Q: What is the target, and where does the binder sit on it?

A: The target is a bacterial four-helix bundle protein. The binder, a nanobody, is modelled against a helical surface that mixes charged, polar and nonpolar side chains. All the structures and binding outcomes discussed here come from computation, not from measurement.

Q: The target sequence is: MKDFRKLNVWQKAHELALEVYGATASFPRDEIYGLTSQIRRACVSIPANIAEGCGGQGDAEFGRFLQIAMGSASELEYHLILARELGFLKEEDSASLNKQVTEVKRMITVLIQRVKRLAVGSQPSTLRSQRSAVAESR

The starting nanobody is: QVQLVESGGGLVRTGGSLRLSCAASGSINQKYKMKWYRQAPGLQREWIATIRLVSDPTYASSVEGRFTGSRENEETVYLYLNNLEPEDTAVYYCEVVIYGTGESYWGQGTQVTVSS

Co-folded model of the target and the binder:
Amino acid sequence: MKDFRKLNVWQKAHELALEVYGATASFPRDEIYGLTSQIRRACVSIPANIAEGCGGQGDAEFGRFLQIAMGSASELEYHLILARELGFLKEEDSASLNKQVTEVKRMITVLIQRVKRLAVGSQPSTLRSQRSAVAESR
Amino acid sequence: QVQLVESGGGLVRTGGSLRLSCAASGSINQKYKMKWYRQAPGLQREWIATIRLVSDPTYASSVEGRFTGSRENEETVYLYLNNLEPEDTAVYYCEVVIYGTGESYWGQGTQVTVSS
Repeated sequence: MKDFRKLNVWQKAHELALEVYGATASFPRDEIYGLTSQIRRACVSIPANIAEGCGGQGDAEFGRFLQIAMGSASELEYHLILARELGFLKEEDSASLNKQVTEVKRMITVLIQRVKRLAVGSQPSTLRSQRSAVAESR
Repeated sequence: QVQLVESGGGLVRTGGSLRLSCAASGSINQKYKMKWYRQAPGLQREWIATIRLVSDPTYASSVEGRFTGSRENEETVYLYLNNLEPEDTAVYYCEVVIYGTGESYWGQGTQVTVSS
């Protein structure tokens, strides 16, 4: 099992979730069960799926959870666009959060590609190196 | 009781440099980020930099390339002001923003004056 706390991508995704909770604290009260709830669910799903992938066995399961995390990151990206256009986010917060989401997506993409290369290079009688691809993404 | 102490302001000639610091004291159980703002006479307060725990600092376009933020530790950040111009004359403020809640605390500000 991998320790998700040591992954840079998890650390940045966790910080992003904290930032989103802070930025949405001032959203209209009418949105508590609307956009506020949806955006918070999406941002938490990113580090949660990364962590869940670290708890499983094998690179294929890790890759599957990374793909789920990527989907959640894309959903968050849309929520940020909507929040900006509805006037709920300050321009500086919108710009900062978008940069953070983009960086997390780039890091997840790198990890997904590494997992795919390991799967493509699978040899029936050859053991893959046990060096963690996620440690190299730091 | 959270307190912010800014320091490092002063008078400097055009082209000069200063280092501002902001130290948070008191018991803060939650993680936080620190932000720098400035306010020139007769103008609105302007965000200039955000210094986070994990991600790299971010900067307003007006200061990017000239100002650099860094974190000494969890409680103290610096803002290096380089290639200063008279237009940079302002009171510089530090803000602590609590992660999760968005609650913020402000310092009293430190004066930076850039002479011709």

With each chain numbered sequentially, not by an antibody scheme, how do they meet?

A: The binder's CDR2 loop gathers around target Glu15, while binder Lys33 and Arg52 form salt bridges with target Glu19. CDR3 lies along the same helix, and framework residues Lys35, Tyr37 and Trp47 meet target Glu92. Each step is compared with the parent sequence, meaning the best design so far.

Q: Does Val54Pro, in CDR2, make the nanobody bind more tightly or more loosely?

A: Far more loosely, by prediction. Binder Val54 rests against target Gln11, Lys12 and Glu15, and its backbone hydrogen-bonds to Glu15. The variant cannot be placed reliably, so its contacts are unknown. Proline has no backbone NH to donate and restricts a loop's shape, either of which could upset the hold on Glu15.

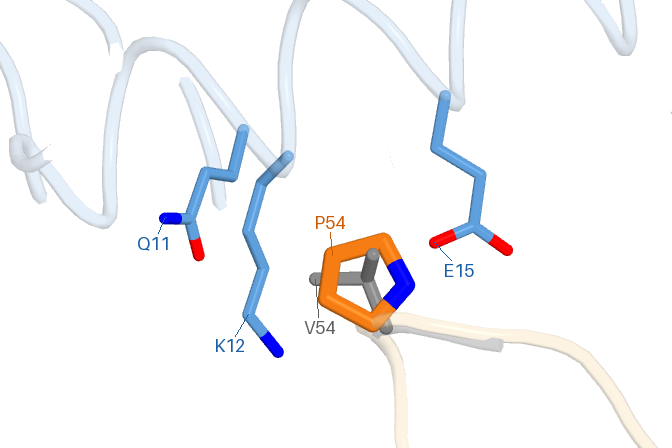
Val54Pro beside target Gln11, Lys12 and Glu15, with the old side chain in gray, the new one in orange and target residues in blue. In every panel, a dashed line is a polar contact in that particular model; a bond that most other predictions lack is treated as absent in the text.

Q: Would you keep Val54Leu or drop it?

A: Drop it; predicted binding suffers. Leucine keeps the backbone bond and still meets target Gln11 and Glu15, but loses Lys12. Binder Arg52 also stops leaning on Glu15, although binder Tyr99 gains a hydrogen bond to target Glu19. Leucine branches farther from the backbone than valine does, which may fit this patch less well.

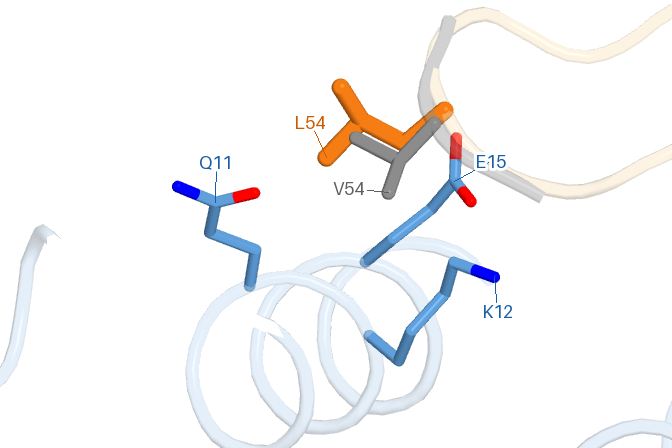
Val54Leu with target Gln11, Lys12 and Glu15.

Q: Say whether Arg52Tyr, also in CDR2, raises binding.

A: It doesn't; computed binding is about flat, so the parent sequence stays. Tyrosine keeps the hydrogen bond to target Ser96, leaves Glu15, and lies against Glu19 in place of the salt bridge. Binder Tyr99 switches its hydrogen bond from Glu15 to Glu19, and binder Lys35 and Trp47 lose their contacts with target Glu92. The arginine's charge appears dispensable.

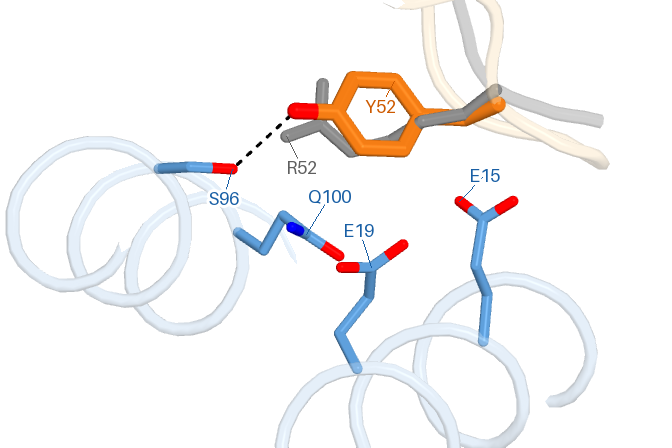
Arg52Tyr with target Glu15, Glu19, Ser96 and Gln100.

Q: Is it correct that Val54Asn together with Gly100Met, in CDR3, outperforms the parent sequence?

A: No, it is predicted to underperform by a wide margin. In the parent, binder Val54 supplies nonpolar packing, and binder Gly100 hydrogen-bonds backbone to backbone with target Leu18 and Gly22. The variant has no dependable bound arrangement to compare. A polar group at 54 or bulk at 100 could each be harmful, and this step cannot separate them.

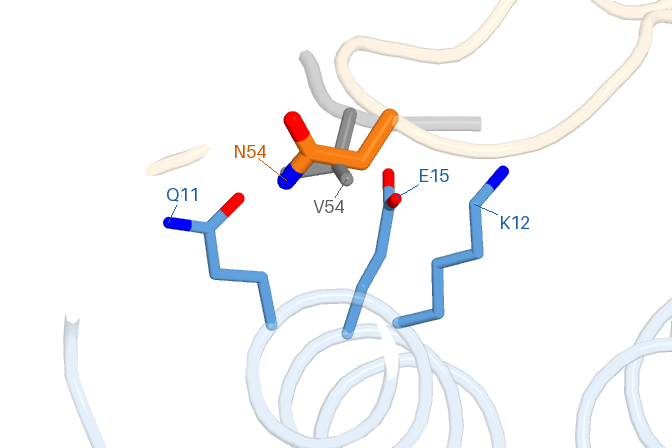
Val54Asn with target Gln11, Lys12 and Glu15.

Q: Assess whether Gly102Ser, in CDR3, damages binding.

A: It doesn't; modelled binding improves, and Ser102 joins the parent sequence. The glycine only grazes target Gly22, and the serine only grazes target Ala25. Binder Gly100 loses its backbone bond to Gly22 but keeps the one to Leu18. These contacts don't explain the gain, though serine might steady the loop by being less flexible.

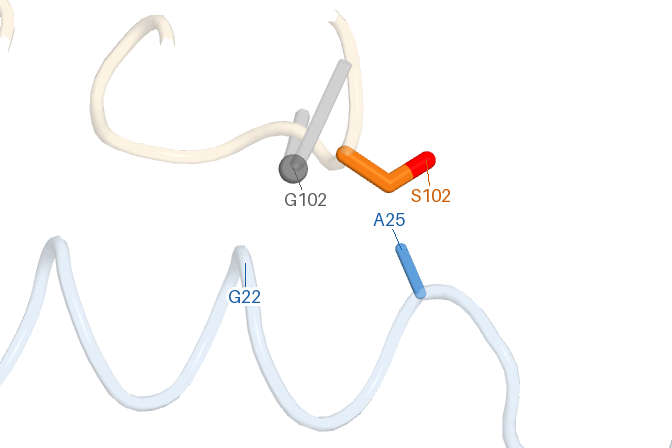
Gly102Ser with target Gly22 and Ala25.

Q: With Ile98Leu, in the same loop, is binding tighter or looser?

A: Looser, in the prediction, so Ile98 stays. Neither side chain makes lasting contact with the target, yet binder Tyr99 gives up its packing and hydrogen bond with target Glu15, and binder Trp47 leaves target Glu92. New hydrogen bonds run from Tyr99 to target Glu19 and from binder Ser102 to the backbone of target Gly22. Isoleucine may help indirectly, by positioning its neighbor Tyr99.

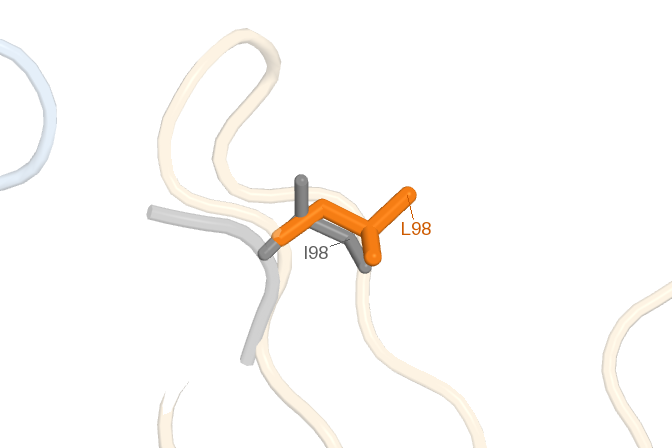
Ile98Leu, with no target residue near enough to be drawn.

Q: Would you keep the pair Leu53Asn and Gly100Gln?

A: Drop it; binding is expected to suffer. Binder position 53 keeps its backbone bond to target Glu15, while the backbone bond from binder position 100 moves from target Leu18 to Gly22. Binder Arg52 gains contacts with target Glu19 and the target's own Gln100. CDR3 may be shifting to accommodate the glutamine, but neither substitution can be blamed separately.

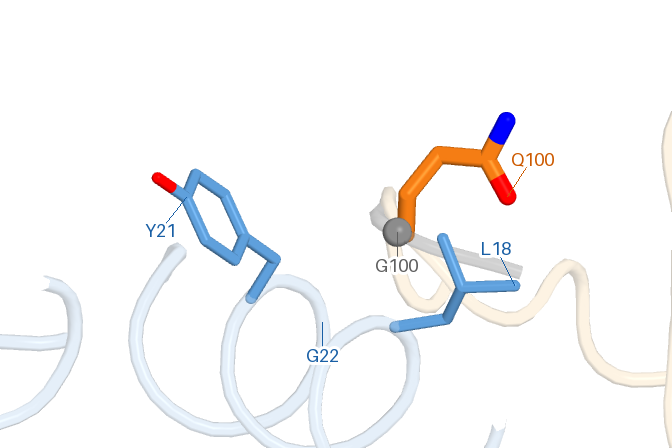
Gly100Gln with target Leu18, Tyr21 and Gly22.

Q: Does Val54Ile raise binding?

A: It doesn't; predicted binding is about level, and the parent sequence is unchanged. Like valine, isoleucine sits against target Gln11, Lys12 and Glu15 and makes the backbone bond to Glu15. Both branch at the beta carbon, right beside the backbone, which may be why isoleucine is tolerated where leucine is not.

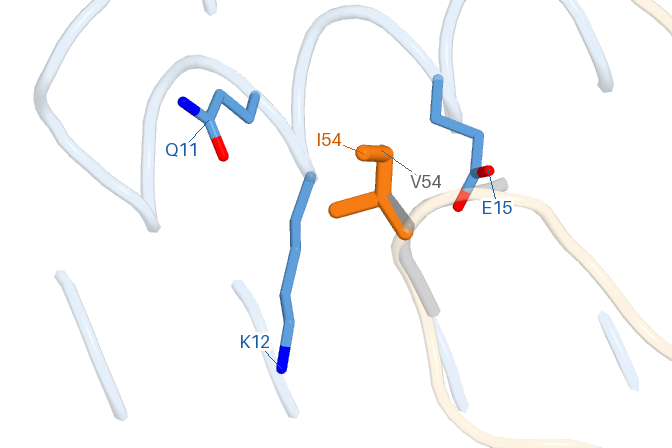
Val54Ile with target Gln11, Lys12 and Glu15.

Q: Is it fair to say that Arg52Leu outperforms the parent sequence?

A: Yes, it does in the predictions, and Leu52 is carried forward. The salt bridge to target Glu19 and the hydrogen bond to Ser96 disappear, and leucine nestles against target Glu15 and Gln100. Binder Pro57 gains a backbone hydrogen bond to target Lys99, binder Thr58 meets Ser96, and binder Tyr37 recovers the hydrogen bond to target Glu92 seen at the start. Glutamate and glutamine have nonpolar stems, and a compact side chain resting on them may let CDR2 settle closer.

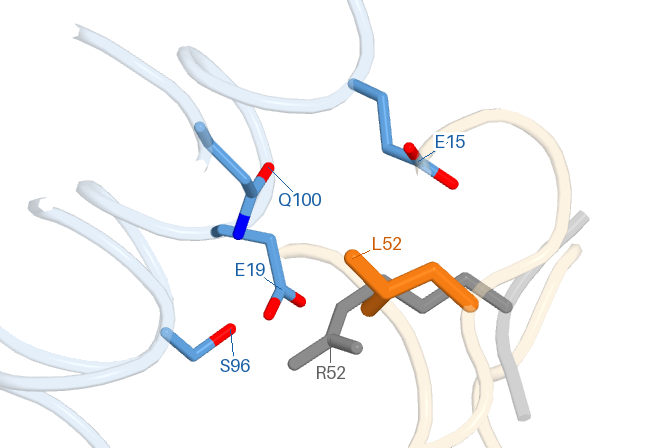
Arg52Leu with target Glu15, Glu19, Ser96 and Gln100.

Q: Does Gly100Leu damage binding?

A: It does; computed binding suffers badly. Binder Gly100 bonds to the backbone of target Leu18, whereas leucine has no stable contact with the target. Binder Tyr99 also loses its packing against target Glu15, though binder Leu52 picks up Glu19. A side chain here probably keeps the two backbones from approaching in the same way.

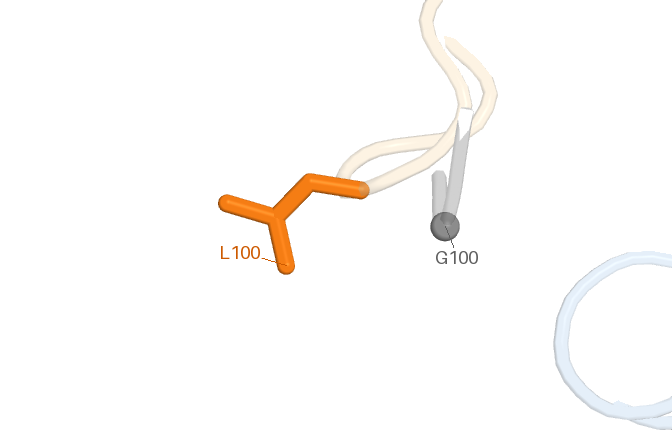
Gly100Leu, with the old binder laid onto the new pose and no target residue close enough to draw.

Q: Do Leu52Phe and Gly100Met together tighten or loosen binding?

A: They are predicted to loosen it greatly. Phenylalanine touches target Glu15, Glu19 and Ser96 but gives up target Gln100, while methionine loses the backbone bond to target Leu18 and finds no lasting replacement. Added hydrogen bonds, from binder Trp47 to target Glu92 and binder Tyr99 to Glu19, do not compensate. The loss at binder position 100 resembles the previous step, but phenylalanine's share is unknown.

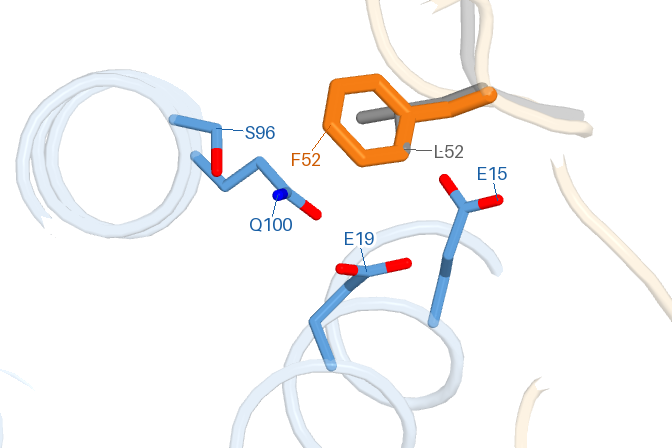
Leu52Phe with target Glu15, Glu19, Ser96 and Gln100.

Q: Would you keep or drop Gly100Ser?

A: Drop it; modelled binding falls steeply. Serine loses the backbone bond to target Leu18 and holds on to nothing else. Binder Tyr99 lets go of target Glu15 and hydrogen-bonds to Glu19 instead. Since even a small side chain fares so poorly, the loop likely needs glycine's close approach, or backbone angles that glycine adopts most easily.

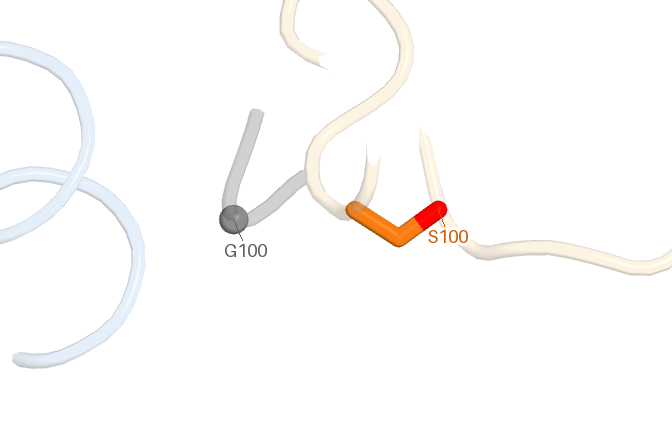
Gly100Ser, with the old binder overlaid on the new pose and no target residue near enough to show.

Q: Say whether Leu52Tyr raises binding.

A: It doesn't; it sharply lowers predicted binding. Tyrosine lies against target Glu15 and Glu19 and hydrogen-bonds to Ser96, but loses target Gln100. Binder Pro57 loses its bond to target Lys99, and binder Tyr37 and Trp47 lose their contacts with Glu92. Tyrosine roughly matches arginine in the earlier background, but its ring may be too large for the fit that leucine allows.

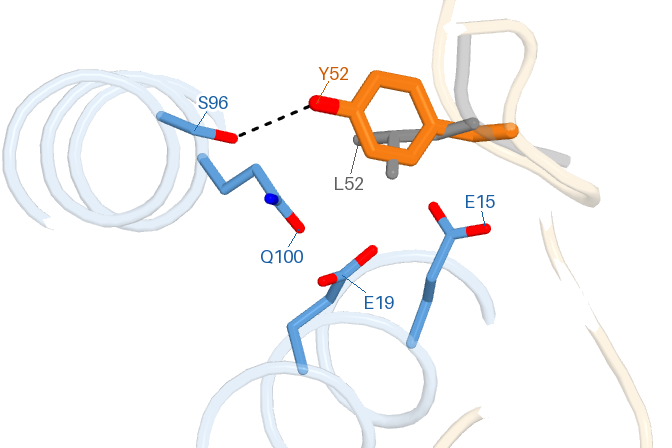
Leu52Tyr with target Glu15, Glu19, Ser96 and Gln100.

Q: Is it correct that Ser55Glu, in CDR2, outperforms the parent sequence?

A: No, it is computed to underperform severely. Binder Ser55 hydrogen-bonds to target Glu15 through both backbone and side chain, and glutamate keeps only the backbone bond. It gains a salt bridge to target Lys12 and packing against Lys12 and target Gln100, but binder Pro57 and Thr58 lose their contacts with target Lys99 and Ser96. Replacing a small hydrogen-bond donor with a negative charge beside Glu15 plausibly costs more than the salt bridge returns.

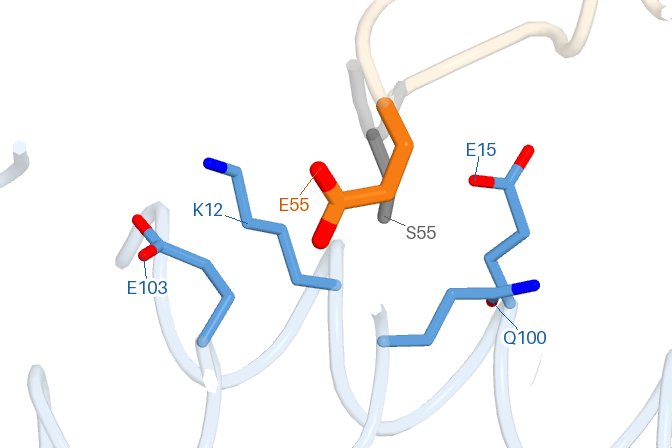
Ser55Glu with target Lys12, Glu15, Gln100 and Glu103.

Q: Assess whether Lys33Ser, in CDR1, combined with Val54Ile damages binding.

A: It doesn't; predicted binding improves, and both substitutions are kept. Binder Lys33 packs against target Glu19 and forms a salt bridge with it, whereas serine merely brushes it. Ile54 preserves valine's contacts. Binder Lys35 moves its salt bridge from target Glu92 to Asp93, binder Trp47 adds target Ala95, and binder Leu52 adds Glu19. Val54Ile alone is neutral in an earlier parent, which hints that Ser33 permits this adjustment, but Lys33Ser is never tried by itself.

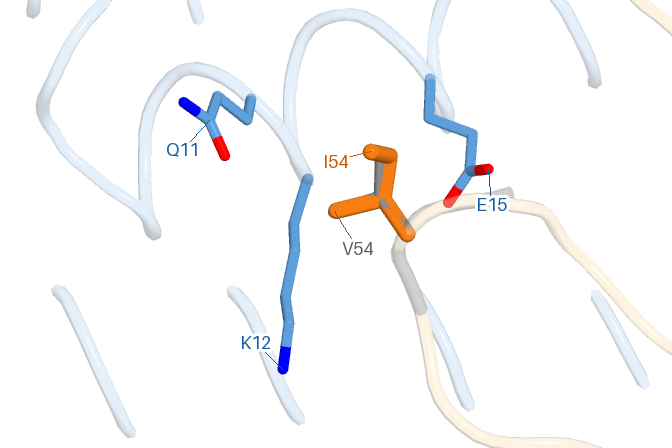
Val54Ile, from the pair with Lys33Ser, beside target Gln11, Lys12 and Glu15.

Q: Which design comes out best overall?

A: The one carrying Lys33Ser, Arg52Leu, Val54Ile and Gly102Ser. It is predicted to bind far better than the start, and its interface is modelled with confidence.

Its sequence is: QVQLVESGGGLVRTGGSLRLSCAASGSINQKYSMKWYRQAPGLQREWIATILLISDPTYASSVEGRFTGSRENEETVYLYLNNLEPEDTAVYYCEVVIYGTSESYWGQGTQVTVSS

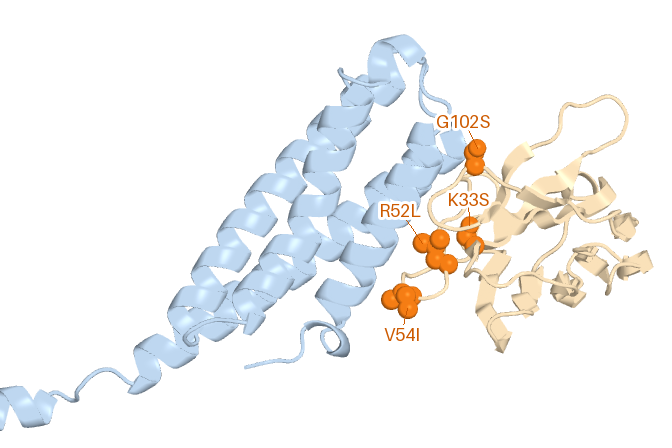
The whole final complex, with the target in pale blue, the binder in pale orange and the side chains that differ from the start as orange spheres.

Q: What does this target want from a binder?

A: The predictions favor surrounding target Glu15 with hydrogen bonds, from the binder's backbone at 53 to 55 and the side chains of Ser55 and Tyr99. Beside these, they favor compact nonpolar packing, with leucine at 52 and valine or isoleucine at 54. In CDR3 they favor Gly100 against the backbone of target Leu18, along with Ile98 and Ser102, whose benefits seem indirect. Binder Lys35, Tyr37, Trp47, Pro57 and Thr58 hold the target stretch from Glu92 to Lys99.

They disfavor proline or leucine at 54, tyrosine in place of Leu52, glutamate at 55, leucine at 98, and every tried variant that replaces Gly100. Although the site is rich in acidic residues, the best design does without salt bridges to target Glu19, so close fit and well-placed hydrogen bonds appear to matter more there than positive charge.